Reading a nanobody's predicted interface with a Bacillaceae protein

The starting design is a nanobody (VHH) of 125 residues with no reliably predicted position on its target, a group-specific protein from Bacillaceae, of which the sequence here may be a single domain. All structures and binding effects described below come from computation, and none has been measured.

Target sequence: MKKYHFISRNPNISEYVGSMARWIQDNSDYSYDQVLELFTLRREQIENLFEPYPETIFHDDPAKWAELLATNWGIIQEKELEFA

Starting nanobody: QVQLQESGGGLVQAGGSLRLSCAASGHTFIFYIVGWFRQAPGKEREFVGAIIWNSGRTSYADSVKDRFTISRDNAKNTVYLEMNNLKPEDTAVYYCAASNDVDARVGNPDGYDYWGQGTQVTVSS

Computed backbone of the complex, before any changes:
């Protein structure tokens, strides 16, 4: 059963979200399919990245948002706070 | 669009206490760090403290350590700065700021993308 097509009918958004999922796969113990299941569970947060206009987010590297979400979800370790 | 609004500032005597609030409103957004900064007249904006939104871990400038406490209320999208044992040198406009960058250095204002308008705190001697 294919799960990672659920994110969007817009192919540019689907490709961007796929790149986020690949980054998390490469930087965590999660498989690609496990990451997509998490994206489904947290769908509102994923969709909010592309509001009000997806064009704004497309200029950011998908890795930026993937790292932020994975850190907040506890999938990867929170970095030490640095002052300087 | 995310908007931050500080409240709770005012005039207080030395040794007194105040609690500032920083409420986030607008379109839902993901924060990583919320920081407090302050600026006294004729001085540069200075770091006060920060909280990591998800974990609740905090960090403070040495000048306010043990007197100020940062906390959050996720249900209200609000961060608090509780200031105790206030001193005249704490007089400043206090700003809250937020970042969605996991690599931001908490003490560097340039790492924060969203800023409130500020609230005045005046501590009389």
């Amino acid at each position: 059963m294919k799960k990672y097509h659920f994110i969007s009918r817009n192919p540019n958004i689907s490709e961007y979200v796929g790149s986020m999922a690949r980054w998390i796969q490469d930087n965590s113990d999660y498989s690609y399919d496990q990451v997509l299941e998490l994206f489904t569970l947290r769908r509102e947060q994923i969709e909010n990245l592309f509001e009000p206009y997806p064009e704004t987010i497309f200029h950011d590297d998908p890795a930026k948002w993937a790292e932020l979400l994975a850190t907040n979800w506890g999938i990867i370790q929170e970095k030490e706070l640095e002052f300087a | 669009q995310v908007q931050l609004q500080e409240s709770g500032g005012g005039l207080v005597q030395a040794g007194g206490s105040l609690r500032l609030s920083c409420a986030a409103s607008g379109h839902t957004f993901i924060f990583y760090i919320v920081g407090w900064f302050r600026q006294a007249p004729g001085k540069e904006r200075e770091f006060v403290g920060a909280i990591i939104w998800n974990s609740g871990r905090t960090s403070y400038a040495d000048s306010v350590k043990d007197r100020f406490t940062i906390s959050r209320d996720n249900a209200k999208n609000t961060v608090y700065l509780e200031m105790n044992n206030l001193k005249p040198e704490d007089t400043a406009v206090y700003y809250c700021a937020a970042s969605n960058d996991v690599d931001a250095r908490v003490g560097n204002p340039d790492g924060y993308d969203y800023w409130g308008q500020g609230t005045q705190v005046t501590v009389s001697s």

Residues are numbered sequentially along each chain, not by an antibody scheme. Every swap is in the nanobody, whose binding loops are CDR1, CDR2 and CDR3, and each design is compared with the best design so far.

What does Phe31Tyr do in CDR1? With the nanobody's position uncertain, Phe31 has no known partner. The modelled interface is essentially unchanged, and the swap is not kept. Tyr31 only grazes the target's Asn72, so adding a hydroxyl to the ring seems to offer little.

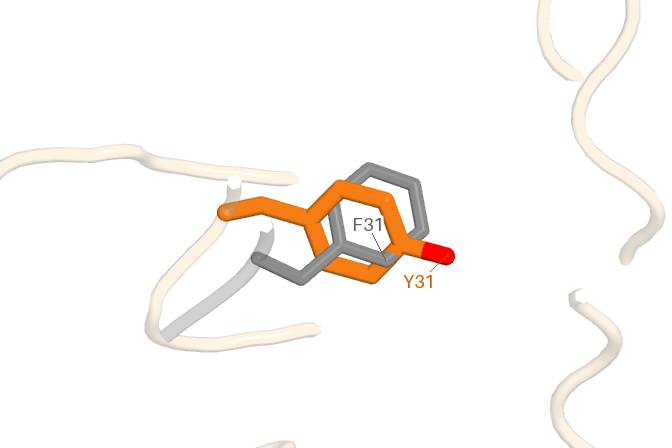
Phe31Tyr, with the old side chain in gray and the new in orange; target residues, blue in these close-ups, are too distant to be drawn here. Throughout, dashed lines are the polar contacts of just the one model drawn; some don't hold up in repeat predictions, and the text doesn't count them.

How does Ser59Asn fare in CDR2? No contact can be assigned to the original serine. Predicted binding stays about level, so the starting design stands. Asn59 rests against the target's Phe83, but a polar amide probably gains little from lying beside an aromatic ring.

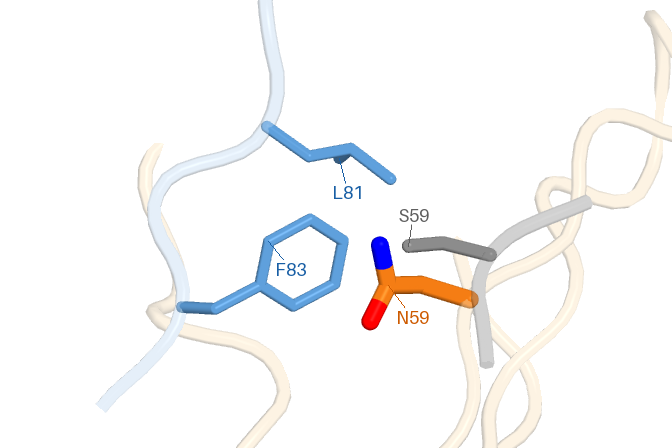
Ser59Asn beside the target's Leu81 and Phe83.

What follows from Gly107Arg, which puts a long, positive side chain in CDR3? The glycine has no dependable placement against the target. The design is expected to bind about as well as before and is set aside. Its position remains unresolved, so no partner can be named for the arginine.

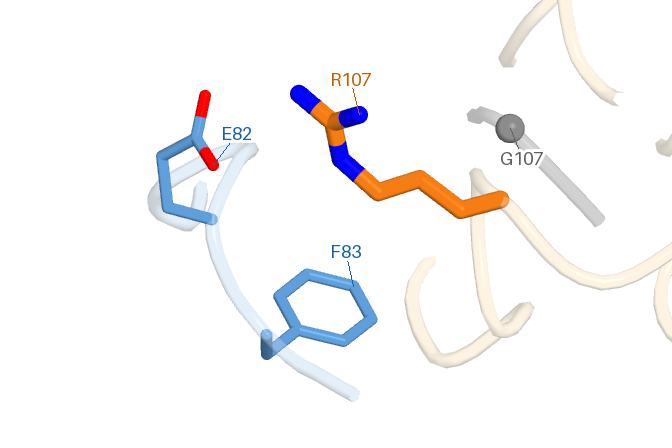
Gly107Arg with the target's Glu82 and Phe83.

What about Asn108Asp, one residue further along? Asn108 likewise has no established contacts. The modelled interface neither improves nor deteriorates appreciably, and the asparagine stays. Trading the amide for a negative charge leaves the docking just as uncertain.

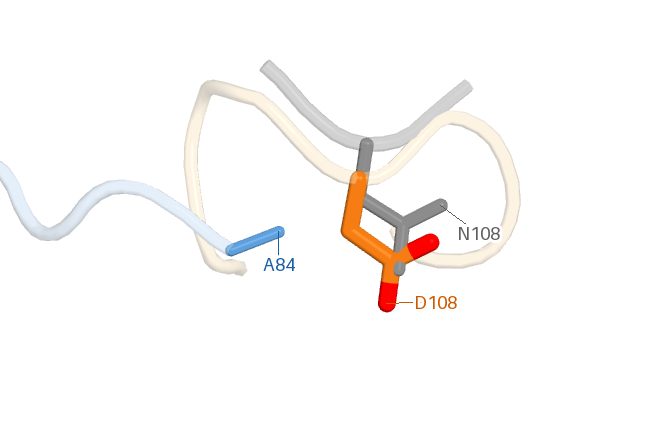
Asn108Asp near the target's Ala84.

What is the effect of Tyr32Leu in CDR1? What the tyrosine touches in the starting design cannot be told. This design is expected to be a weaker binder and is dropped. It has no settled position either, so contacts cannot explain the loss, though leucine does give up both the aromatic ring and its hydroxyl.

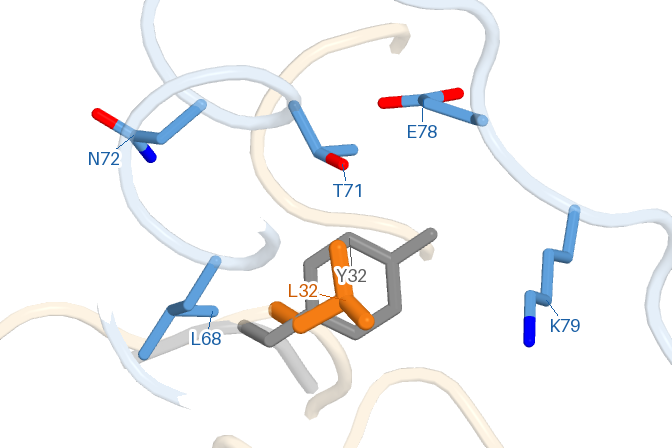
Tyr32Leu with the target's Leu68, Thr71, Asn72, Glu78 and Lys79.

How does Arg57Ala turn out in CDR2? The arginine has no trustworthy contacts at this stage. The prediction hardly moves, and Arg57 is retained. With neither version reliably docked, the result says little about what this side chain could do in a seated complex.

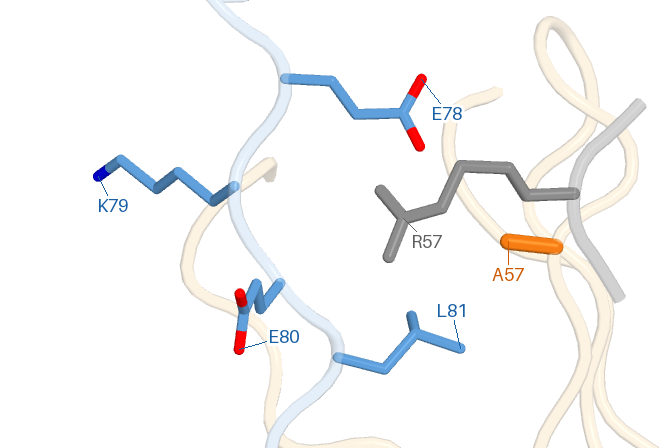
Arg57Ala alongside the target's Glu78, Lys79, Glu80 and Leu81.

What happens with Tyr32Asp, a short, acidic replacement? The comparison is again with a tyrosine whose partners are unknown. The modelled interface deteriorates, and Tyr32 stays. No firm placement emerges to show why. Since a hydrophobic and a charged replacement both lose ground, tyrosine's size or its ring may be what matters.

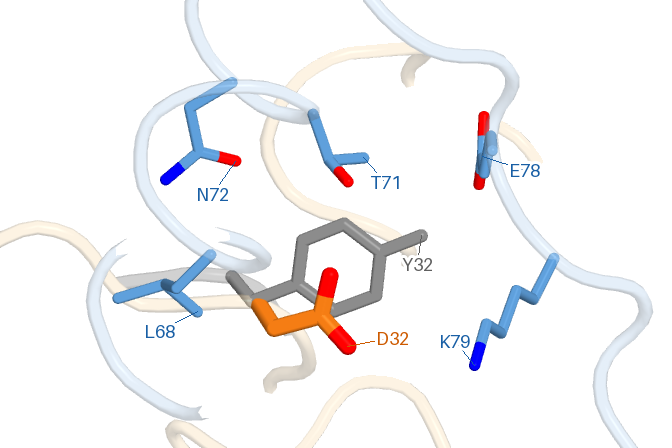
Tyr32Asp with the target's Leu68, Thr71, Asn72, Glu78 and Lys79.

Where does Ser59Pro lead? The CDR2 serine, as before, has no assignable contacts. Expected binding is much the same, and the swap is not carried forward. Pro59 lies against the target's Leu81 and Phe83, a chemically reasonable match for its nonpolar ring. Still, neither proline nor asparagine makes a difference, which suggests that this position has little influence on the starting design.

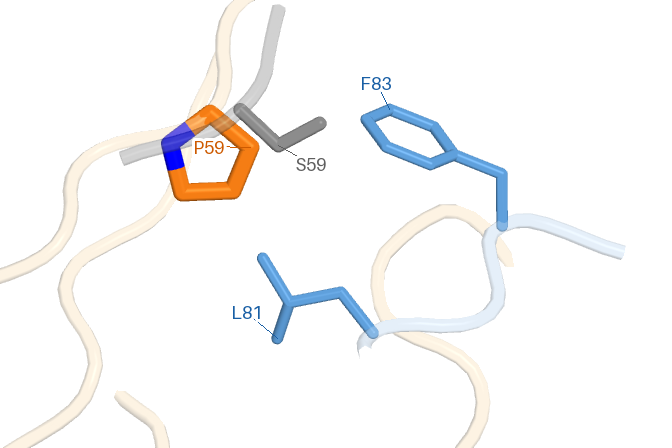
Ser59Pro next to the target's Leu81 and Phe83.

What comes of Phe31Leu in CDR1? The phenylalanine it replaces has no defined place on the target. The modelled interface improves greatly, and this becomes the best design so far. The nanobody now has a definite position, with the backbone of Leu31 hydrogen bonding to the target's Asn72.

Because that bond does not use the side chain, it does not fully explain the gain. One plausible inference is that a smaller, nonaromatic residue lets CDR1 settle in a way that neither phenylalanine nor tyrosine allows.

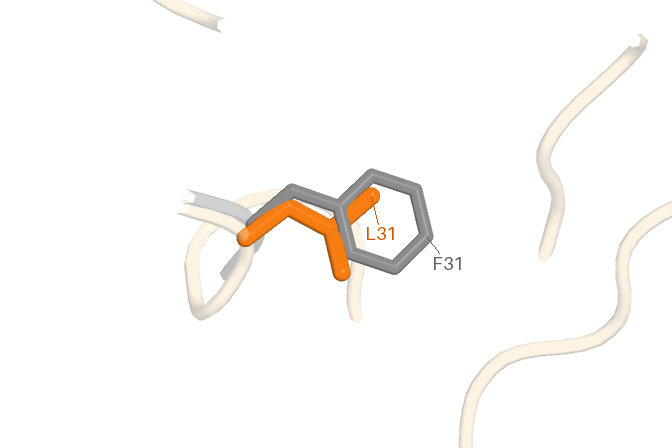
Phe31Leu, with no target residue near enough to be drawn.

How does Asp103Tyr in CDR3 change the Leu31 design? Asp103 forms a salt bridge with the target's Lys79 but also sits near the like charge of Glu67. The new design is expected to be a stronger binder, and Tyr103 is carried forward with Leu31.

The tyrosine hydrogen bonds to Glu67 and lies against both Glu67 and Lys79. Elsewhere, the nanobody's Tyr32 gains a hydrogen bond to the backbone of Lys79, while its Phe29 loses touch with the target's Leu69. Relieving the repulsion and covering more surface probably outweigh the lost salt bridge: a neutral ring with a hydroxyl can suit both charged neighbours.

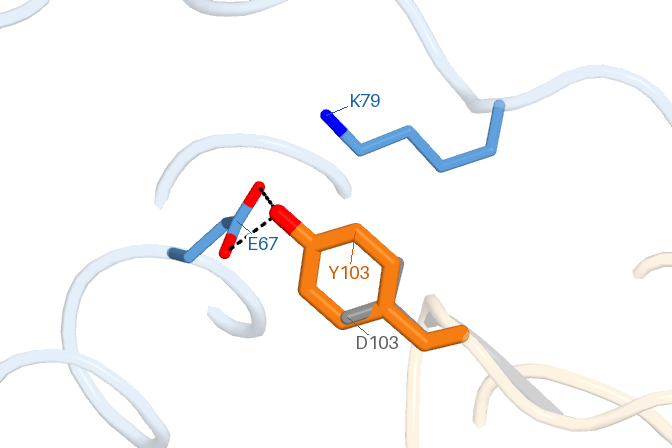
Asp103Tyr with the target's Glu67 and Lys79.

What does Phe29Tyr bring to CDR1? Phe29 nestles against the target's Gln45, Asn48 and Leu49, and its backbone hydrogen bonds to Asn72. The modelled interface deteriorates, so phenylalanine is kept.

Tyr29 preserves the Asn72 bond, adds hydrogen bonds to the backbones of Gln45 and Leu49, and packs against Gln45 and Leu69, but no longer against Asn48 or Leu49. The nanobody's Ser59 and Arg105 also come to touch the target's Phe83. These additions make the loss hard to explain from contacts alone. Perhaps the hydroxyl displaces the ring, or costs more to take out of water than its bonds repay.

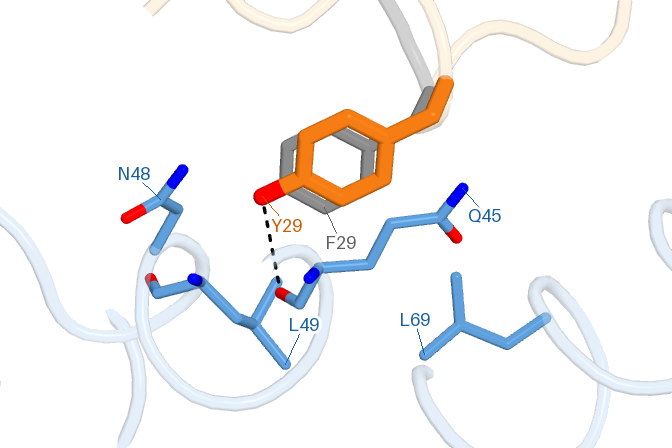
Phe29Tyr among the target's Gln45, Asn48, Leu49 and Leu69.

What is the result of Val106Ser in CDR3? Val106 leans on the target's Phe83 and shares a backbone-to-backbone hydrogen bond with Glu82. Predicted binding is about equal, and valine remains. Ser106 keeps that bond and trades the Phe83 contact for another hydrogen bond to the Glu82 backbone, while the nanobody's Ile33 picks up contact with the target's Leu81. The gains and losses may simply cancel, with the main chain supplying the constant link.

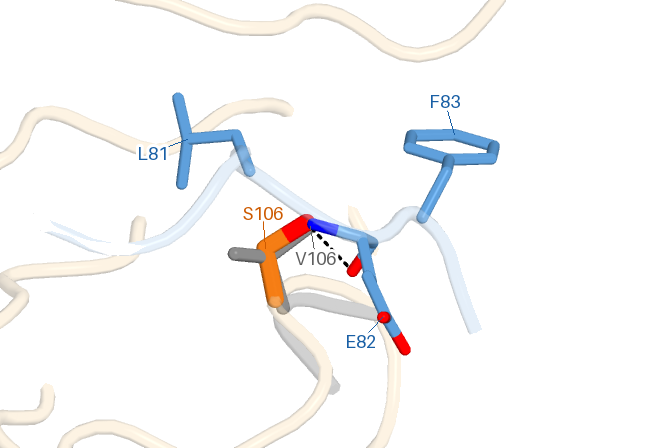
Val106Ser by the target's Leu81, Glu82 and Phe83.

How does the design respond to Asn100Glu in CDR3? Asn100 hydrogen bonds to the target's Lys64 and sits against Trp65. A weaker binder is expected, and the swap is discarded. Glu100 does form a salt bridge with Lys64 and packs against both residues, but the nanobody's Tyr32 loses its contact with the target's Glu78. The longer side chain may shift the fit, and an added negative charge may be unwelcome on an acidic target even with a lysine to pair with.

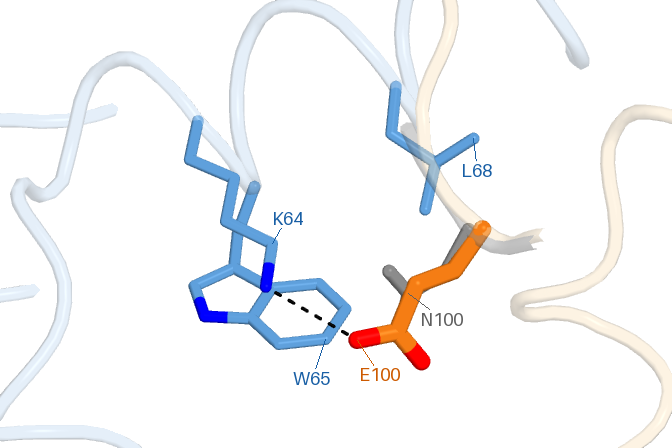
Asn100Glu with the target's Lys64, Trp65 and Leu68.

What does Ile52Thr do in CDR2? Ile52 presses against the target's Glu78 and Leu81. The modelled interface improves, and Thr52 joins Leu31 and Tyr103 in the best design so far. Threonine keeps the Leu81 contact and gives up the one with Glu78, while the nanobody's Phe29 regains its contact with the target's Leu69. A smaller, more polar residue probably avoids crowding the charged glutamate, yet still offers a methyl group to the leucine.

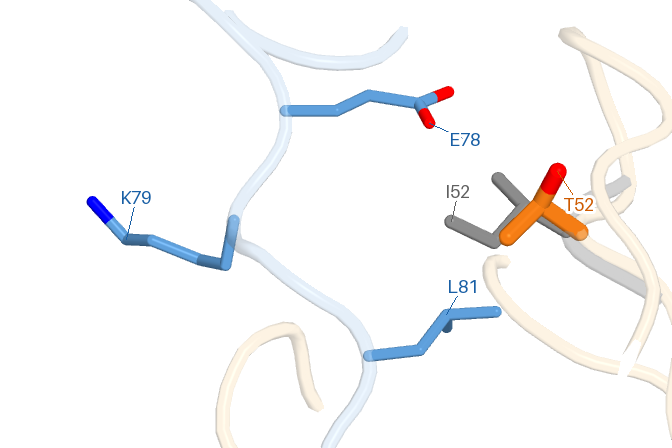
Ile52Thr near the target's Glu78, Lys79 and Leu81.

What follows when Ala104Val adds bulk to CDR3? Ala104 only brushes the target's Glu82. The modelled interface holds steady, and alanine is retained. Valine makes the same glancing contact, so its extra carbons apparently find nothing to fill.

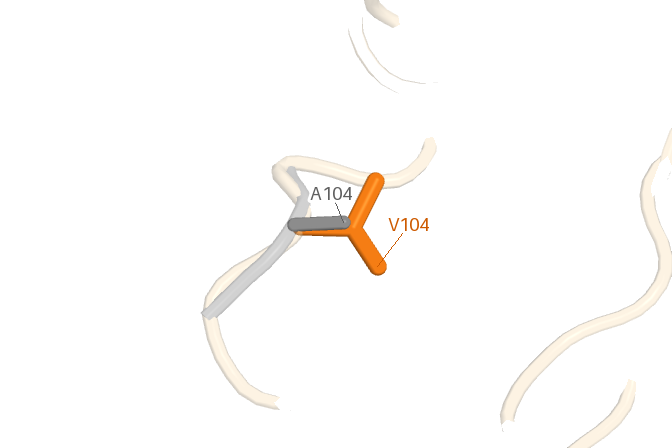
Ala104Val, with no target residue close enough to show.

How does Ile33Val fare in CDR1? Ile33 rests on the target's Leu81. Expected binding changes little, and isoleucine stays. The shorter valine has no consistent contact with the target, while the nanobody's Tyr32 gains one with the target's Thr71. Either this compensates, or the contact between Ile33 and Leu81 contributes little.

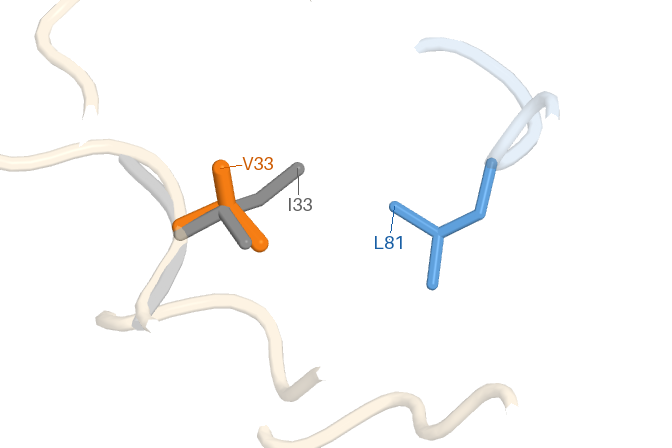
Ile33Val beside the target's Leu81.

The best design overall is Phe31Leu/Ile52Thr/Asp103Tyr. It is expected to be a much stronger binder than the starting nanobody, and its interface is predicted with confidence.

Final nanobody: QVQLQESGGGLVQAGGSLRLSCAASGHTFILYIVGWFRQAPGKEREFVGAITWNSGRTSYADSVKDRFTISRDNAKNTVYLEMNNLKPEDTAVYYCAASNDVYARVGNPDGYDYWGQGTQVTVSS

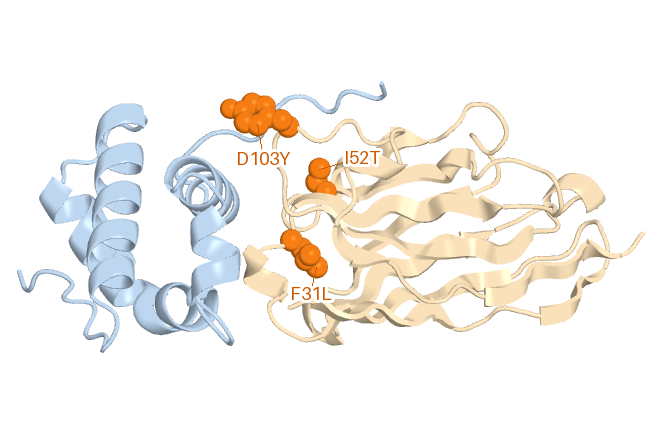
The whole final complex, with the target in pale blue, the nanobody in pale orange and the side chains that differ from the start as orange spheres.

What, then, does this target want from a binder? The predictions favor covering both a helical surface and the loop from Glu78 to Ala84. In CDR1 they favor leucine over an aromatic residue at 31, and phenylalanine at 29 against the target's Gln45, Asn48, Leu49 and Leu69. The backbones at both positions bond to Asn72. Tyrosine is preferred at 32, where it meets the target's Leu68 and Glu78 and bonds to the Lys79 backbone.

In CDR2, a small threonine at 52 suits the target's Leu81. The nanobody's Ser55 and Arg57 engage Glu78 in the final model, although their value there is untested. In CDR3, the predictions favor neutral hydrogen-bonding side chains: asparagine at 100 for the target's Lys64 and Trp65, and tyrosine at 103 for Glu67 and Lys79. The nanobody's Arg105 forms a salt bridge with Glu82, and the backbones at 106 and 107 pair with Glu82 and Phe83. Positions 33, 104 and 106 tolerate the modest changes tried.

The predictions argue against acids at 100 and 103, a ring hydroxyl at 29, leucine or aspartate at 32, and the larger residues tried at 31 and 52. On this surface, they appear to reward a comfortable fit more than an extra hydrogen bond or salt bridge.